Client: The target is the transcription factor Pcc1 from Thermofilum pendens: MHASCACVSKSGAPLKAVVRVLGTEEEVSIIYRSLKPETEEVPRYRSKVSLSVEGGSLTLTIVSSKVSSLRASLNTYSRILLALLEIQGVVGEGARLRDSPPE

The starting nanobody, numbered sequentially along its chain, is: QVQLVESGGGLVQAGGSLRLSCVVSGSISSYIFMGWYRQAPGKQRELVAAITPSGSTYYVDSVKGRFTISKDNAKKTVYLQMNSLKPEDTADYFCNLRLLSYTNPSVWGQGTQVTVSS

Structure prediction before any mutation:
């Protein structure tokens, strides 16, 4: 599974960030079902967020009029997406968040 | 102020079963997943199974078909049903709650030991 992010913006136009995840249809479908409810909640940062899936391609699109709103939304959804990729073993072996006291 | 308390570990013969429980105390506003990790002596902690708020589940290949993760939202409890246990499943098992918080992204339990004898 492969993920990439691109931000595209022109002066005077709404700011846009696009995150794409490539994988098998099964892999991306599971991520879609898990992430979709989070994108349908009341807008958190005055950003418009959409999520689509087509075959093995998952696309998260964030549109905002302000850089701060775009950054906040992107940070939030990226953390969710990264965690979902970790539990599918995509971010690499040994990708584990965190320290905990084992004892 | 969320705490996780695991239970259900113990000694079991190969081929046997155990059910781990993880009770969440405190308020949970939103989370990305709840999961079980394990750590054998001298090894790094590894994910075993996870469940999302929507109910989607994930398993490491070595436990697929033998372990089942589930949750009971009313009891704020996540379970790991472990069947057909093997000696290689011997480890400390830790419950994890992955939060949407930037500053405190994970809550861990204290762990419960599972020992599978041959």

Consultant: All structures and binding effects here are computed from modelled interfaces, not measured.

Client: What does F33W/Y58Q/S101W do to the nanobody?

Consultant: This mutant is predicted to bind more weakly, so the starting design remains the parent. There, binder Phe33 rests against target Ala83 and Ile87, binder Tyr58 meets target Ile30, Ile87 and Gln88, and binder Ser101 grazes target Arg79. The mutant has no reliable pose, so the cause is unclear.

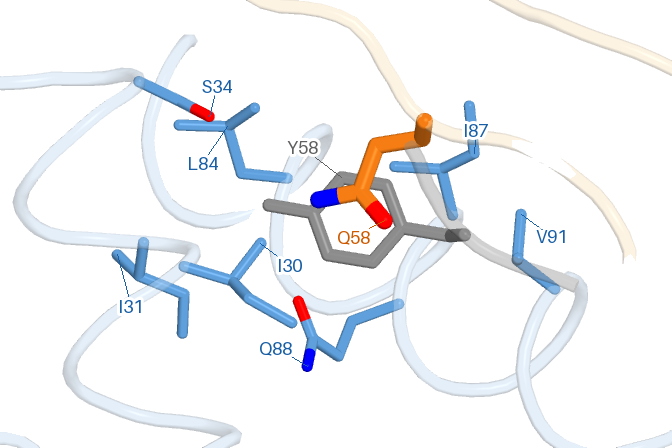
Y58Q near target Ile30, Ile87 and Gln88, with the old side chain gray, the new one orange and target residues blue. These views use one predicted model apiece and draw its polar contacts as dashes; a bond that most other predictions lack is treated as absent in the text.

Client: And I32V/S54W/Y102L?

Consultant: It is expected to hurt, and is dropped. The parent's Ile32 contacts target Ile80, Ala83 and Leu84, its Tyr102 lies against target Arg79, and its Ser54 skims target Arg33 and Ser34. Shrinking two packing side chains may cost contact, but the mutant cannot be placed with confidence.

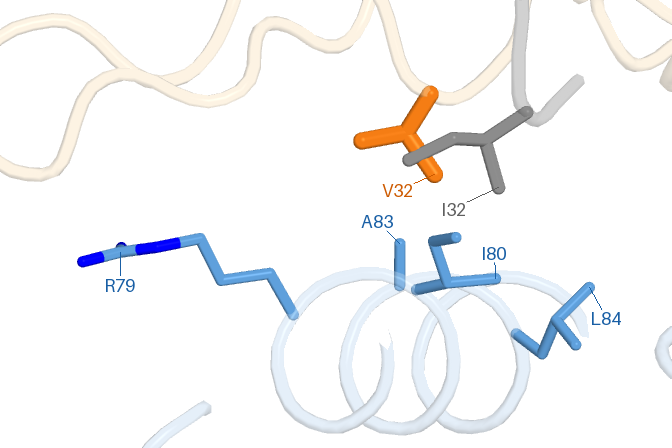
I32V beside target Ile80, Ala83 and Leu84.

Client: How does R98G/L100I/S106A fare?

Consultant: It is predicted to bind worse, so the parent stays. In CDR3, Arg98 forms a salt bridge with target Glu86, while binder Leu100 touches target Thr76 and Ile80 and makes a backbone hydrogen bond to target Arg79. Binder Ser106 has no consistent partner. No dependable pose emerges, though glycine cannot supply that salt bridge.

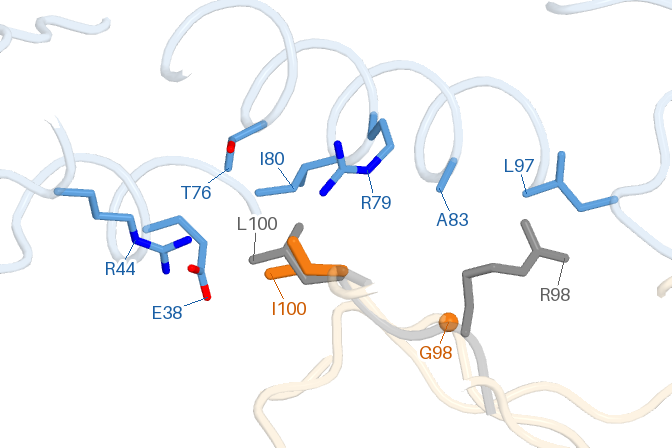
L100I and R98G overlaid on the parent's pose, near target Thr76, Arg79 and Ile80.

Client: What about F33M/Y58N?

Consultant: This pair is predicted to bind more tightly and becomes the parent. Flexible Met33 in CDR1 keeps target Ala83 and Ile87 and adds Leu84. Asn58 in CDR2 keeps target Ile87, loses Ile30, and hydrogen-bonds to Ser34 and Gln88. The nanobody also shifts: its Thr52 gains a hydrogen bond to target Glu38, and its Leu100 leaves target Ile80. Neither substitution can take the credit alone.

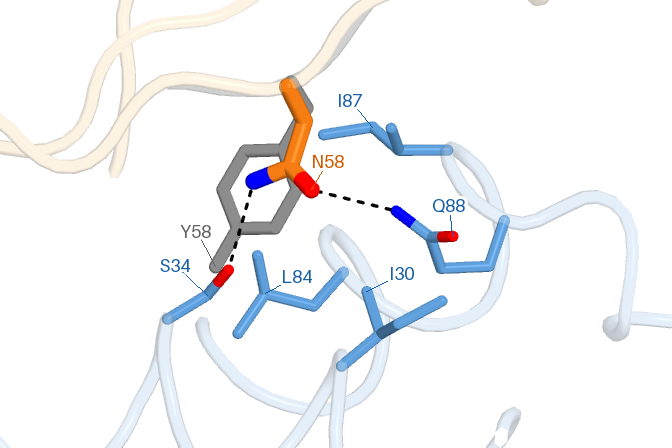
Y58N near target Ser34, Ile87 and Gln88, with the old binder overlaid on the new pose.

Client: What happens with A50E/L100F?

Consultant: It is expected to reduce affinity sharply and is discarded. The parent's Ala50 sits against target Ile87, and its Leu100 contacts target Thr76 and Arg79. Glutamate would put a larger, charged group against a hydrophobic side chain, a plausible penalty, although there is no trustworthy pose to confirm it.

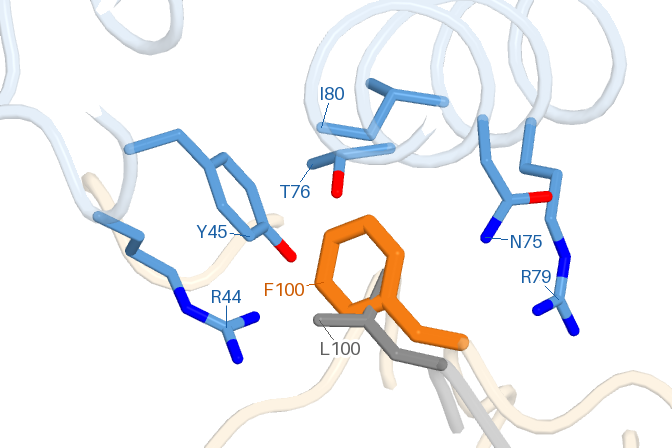
L100F overlaid on the parent's pose, near target Thr76, Arg79 and Ile80.

Client: And M33W/S54R/N58Q?

Consultant: Predicted binding is much weaker, and the parent stands. Its Ser54 nestles against target Pro37 and hydrogen-bonds to Glu38 and Glu41. Arginine complements those charges but may be too large there. The other substitutions enlarge binder Met33 and Asn58, which both touch target Ile87. Without a credible pose, crowding remains a guess.

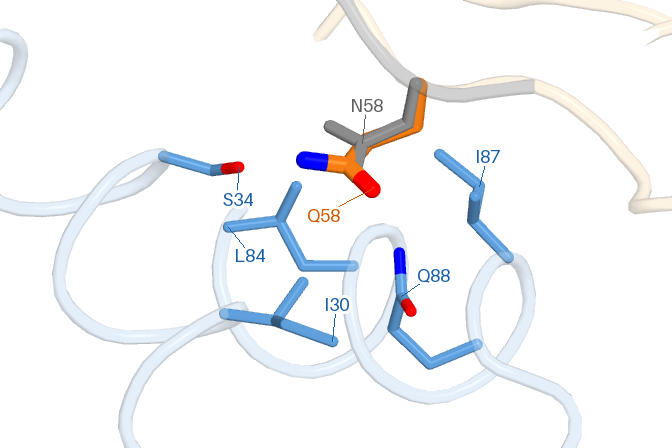
N58Q overlaid on the parent's pose, near target Ser34, Ile87 and Gln88.

Client: What does L100F do alone?

Consultant: It is expected to enhance affinity and is carried forward. Binder Phe100 retains the contact with target Thr76 and the backbone bond to Arg79, and adds packing against target Arg79 and Ile80. The broad ring probably covers this surface better than leucine. Binder Thr57 and Asn58 also gain hydrogen bonds to target Arg33. This points to A50E as the liability in the earlier pair.

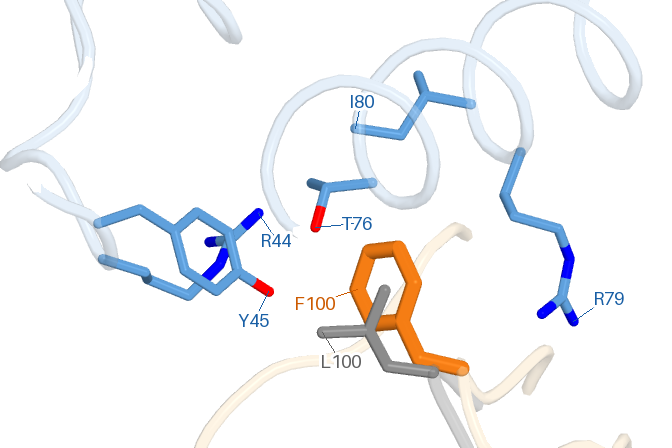
L100F beside target Thr76, Arg79 and Ile80.

Client: How about S101D?

Consultant: Predicted binding is essentially unchanged, so the parent is retained. Binder Ser101 only brushes target Arg79, and aspartate finds no steady partner despite its negative charge.

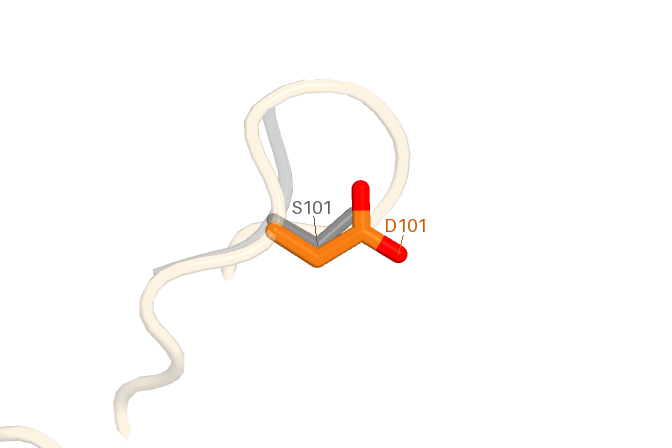
S101D with the old binder overlaid on the new pose and no target residue close enough to draw.

Client: What comes of G55F/R98F/F100Y?

Consultant: It is predicted to bind far worse and is set aside. The parent's Arg98 lies against target Ala83 and pairs with Glu86, a charge pairing phenylalanine cannot make. The mutant also adds a hydroxyl to the ring at binder position 100 and bulk at Gly55, which just reaches target Glu38. Its pose is uncertain, and any of these could contribute.

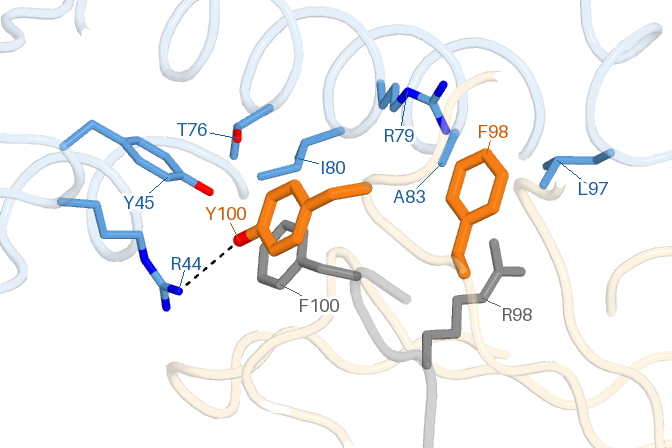
F100Y and R98F near target Thr76, Arg79, Ile80 and Ala83.

Client: And N58Y/S101D?

Consultant: It is expected to bind about as well as the parent, which stays. Binder Tyr58 contacts target Leu84 as well as Ile87 but gives up asparagine's hydrogen bonds to target Arg33 and Ser34. Binder Asp101 hardly engages, and some other contacts disappear, including binder Ser56 against target Ser34. Gains and losses seem to cancel.

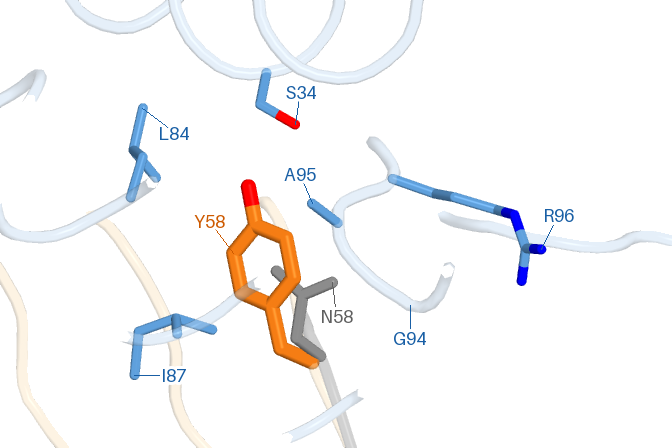
N58Y near target Ser34, Leu84 and Ile87, with the old binder overlaid on the new pose.

Client: What about N58D/R98Y/Y102F?

Consultant: That is expected to hurt badly and is not kept. No reliable pose is available, but tyrosine cannot replace binder Arg98's salt bridge, and phenylalanine may forfeit binder Tyr102's hydrogen bond to target Asn75. Binder Asp58 would also bring a charge beside target Ile87. Their effects cannot be separated.

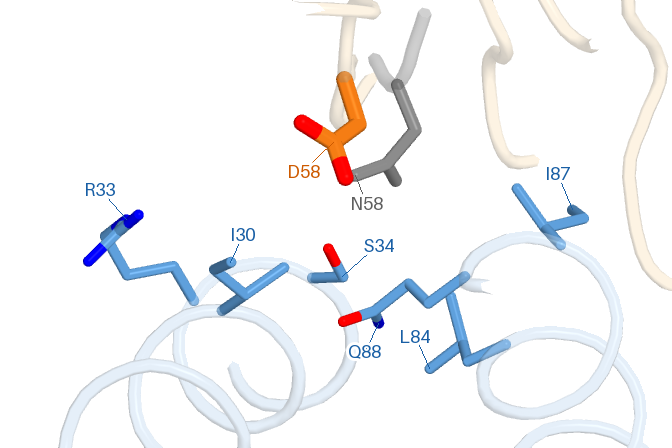
N58D near target Arg33, Ser34 and Ile87.

Client: How does S56Q/Y102Q compare?

Consultant: It is predicted to bind much more weakly, leaving the parent in place. Binder Gln56 keeps serine's contact with target Ser34 and adds Pro37, but binder Gln102 loses tyrosine's hydrogen bond to target Asn75. Binder Thr57 and Asn58 also lose their bonds to target Arg33. The polar losses may outweigh the extra packing.

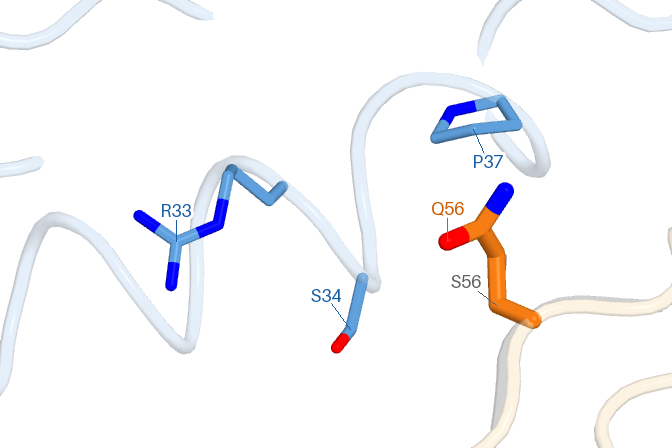
S56Q near target Arg33, Ser34 and Pro37, with the old binder overlaid on the new pose.

Client: And S56Q/N58Y/S101D?

Consultant: This mutant is predicted to bind better and becomes the parent. Where serine simply touched target Ser34, binder Gln56 also hydrogen-bonds to that residue's backbone and to target Glu38. Binder Tyr58 trades asparagine's hydrogen bonds for one to target Gln88 and spreads across target Leu84, Ile87, Gln88 and Val91. Binder Leu47, Pro53 and Phe100 gain target Val90, Glu41 and Val42, respectively. Since N58Y/S101D was neutral, S56Q appears to make the difference in this background, perhaps through its longer reach.

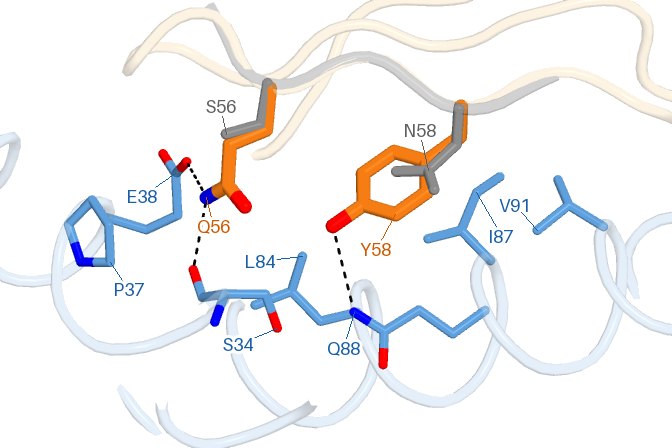
N58Y and S56Q near target Ser34, Glu38, Ile87 and Gln88, with the old binder overlaid on the new pose.

Client: What does Q56R do?

Consultant: It is expected to reduce affinity greatly, so glutamine stays. Binder Arg56 lies against target Ser34 and Pro37 but lacks the hydrogen bonds to the Ser34 backbone and Glu38. No salt bridge replaces them, suggesting that the amide's geometry matters more here than an opposite charge.

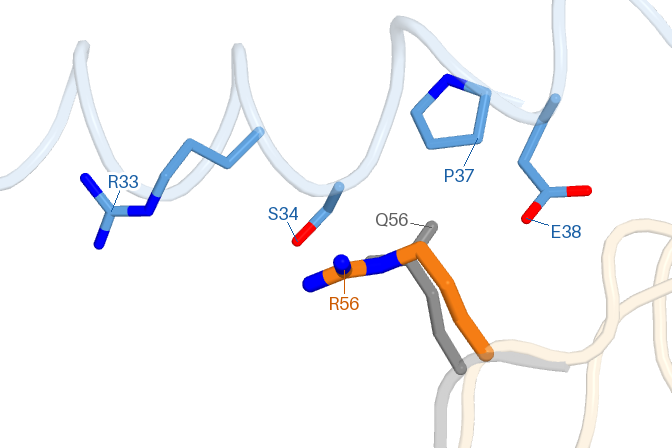
Q56R beside target Ser34, Pro37 and Glu38.

Client: And F100A?

Consultant: Far weaker binding is predicted, and phenylalanine is retained. Binder Ala100 makes backbone hydrogen bonds to target Thr76 and Arg79, but the ring's packing against target Val42, Thr76, Arg79 and Ile80 is gone. Backbone bonding apparently cannot compensate for that lost surface.

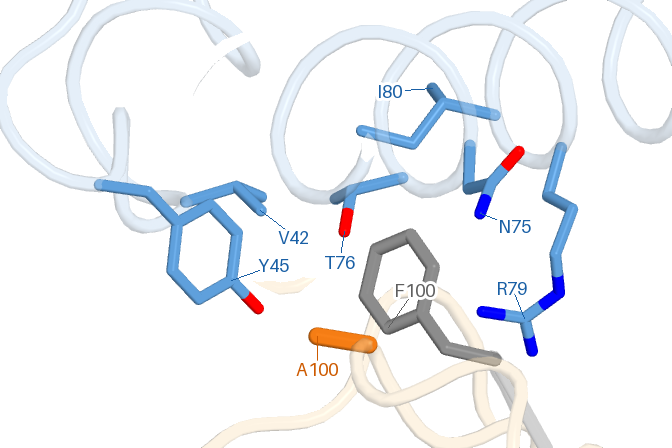
F100A beside target Val42, Thr76, Arg79 and Ile80.

Client: What happens with Q56S/Y58S/Y59W?

Consultant: It is expected to hurt considerably and is dropped. Binder Ser56 still bonds to the backbone of target Ser34 but loses Glu38, while binder Ser58 only skims the helix that tyrosine covered. Binder Tyr59 grazed target Val91, and tryptophan there finds no lasting contact. The pose shifts too, plausibly because the shorter side chains hold CDR2 less firmly.

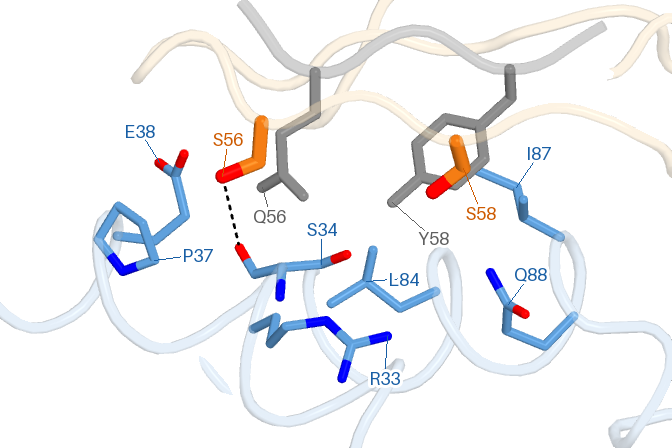
Y58S and Q56S near target Ser34, Glu38, Ile87 and Gln88.

Client: How about S54E/Y59F/R98Y?

Consultant: It is predicted to bind much worse, so the parent stands. Binder Ser54 hydrogen-bonds to target Glu38 and touches Pro37 and Glu41, where another glutamate would probably be repelled. R98Y removes the partner of target Glu86, while Y59F alters a marginal contact. These are inferences, since the mutant has no convincing pose.

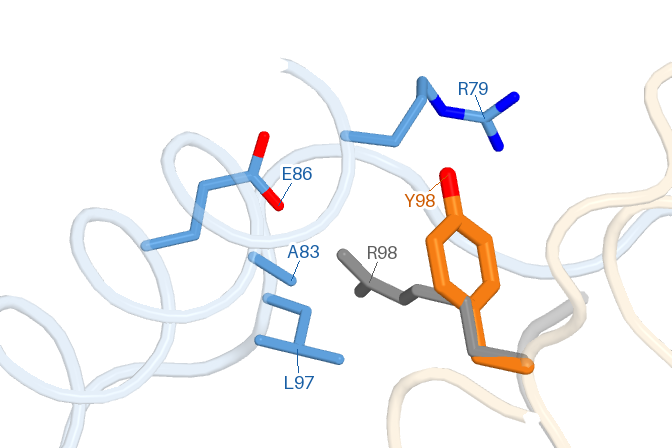
R98Y overlaid on the parent's pose, near target Arg79, Ala83 and Glu86.

Client: Which design is best overall?

Consultant: The current parent, which is predicted to bind far more tightly than the start and has a confidently modelled interface. It carries F33M/S56Q/L100F/S101D, with position 58 back to tyrosine: QVQLVESGGGLVQAGGSLRLSCVVSGSISSYIMMGWYRQAPGKQRELVAAITPSGQTYYVDSVKGRFTISKDNAKKTVYLQMNSLKPEDTADYFCNLRLFDYTNPSVWGQGTQVTVSS

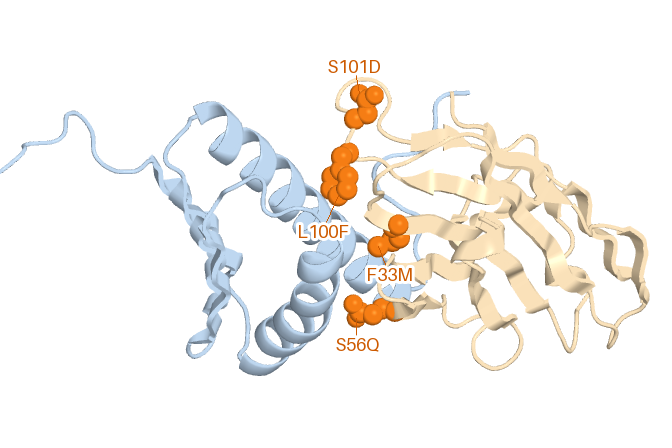
The final complex, with the target pale blue, the binder pale orange and side chains that differ from the start as orange spheres.

Client: What does this target want from a binder?

Consultant: The predictions favor hydrophobic coverage of the target's helical surface from Thr76 to Val91. On the binder, that means phenylalanine at 100, with Met33, a small Ala50 and framework Leu47 around target Ile87. Binder position 58 can use tyrosine for packing or asparagine for hydrogen bonds, and the best design pairs tyrosine with Gln56.

Around target Ser34, Glu38 and Glu41, they favor neutral hydrogen-bonding side chains: binder Thr52, Ser54 and Gln56, the last depending on the surrounding substitutions. They also favor keeping binder Arg98 opposite target Glu86, although it is only ever replaced alongside other residues. Binder Asp101 shows no benefit of its own.

The clearest things to avoid in the binder are alanine at 100, arginine at 56 and glutamate at 50. Tryptophan at 33, bulky or charged residues at 54 and replacements for Tyr102 also look unfavorable in the predictions, but that evidence comes only from combined substitutions.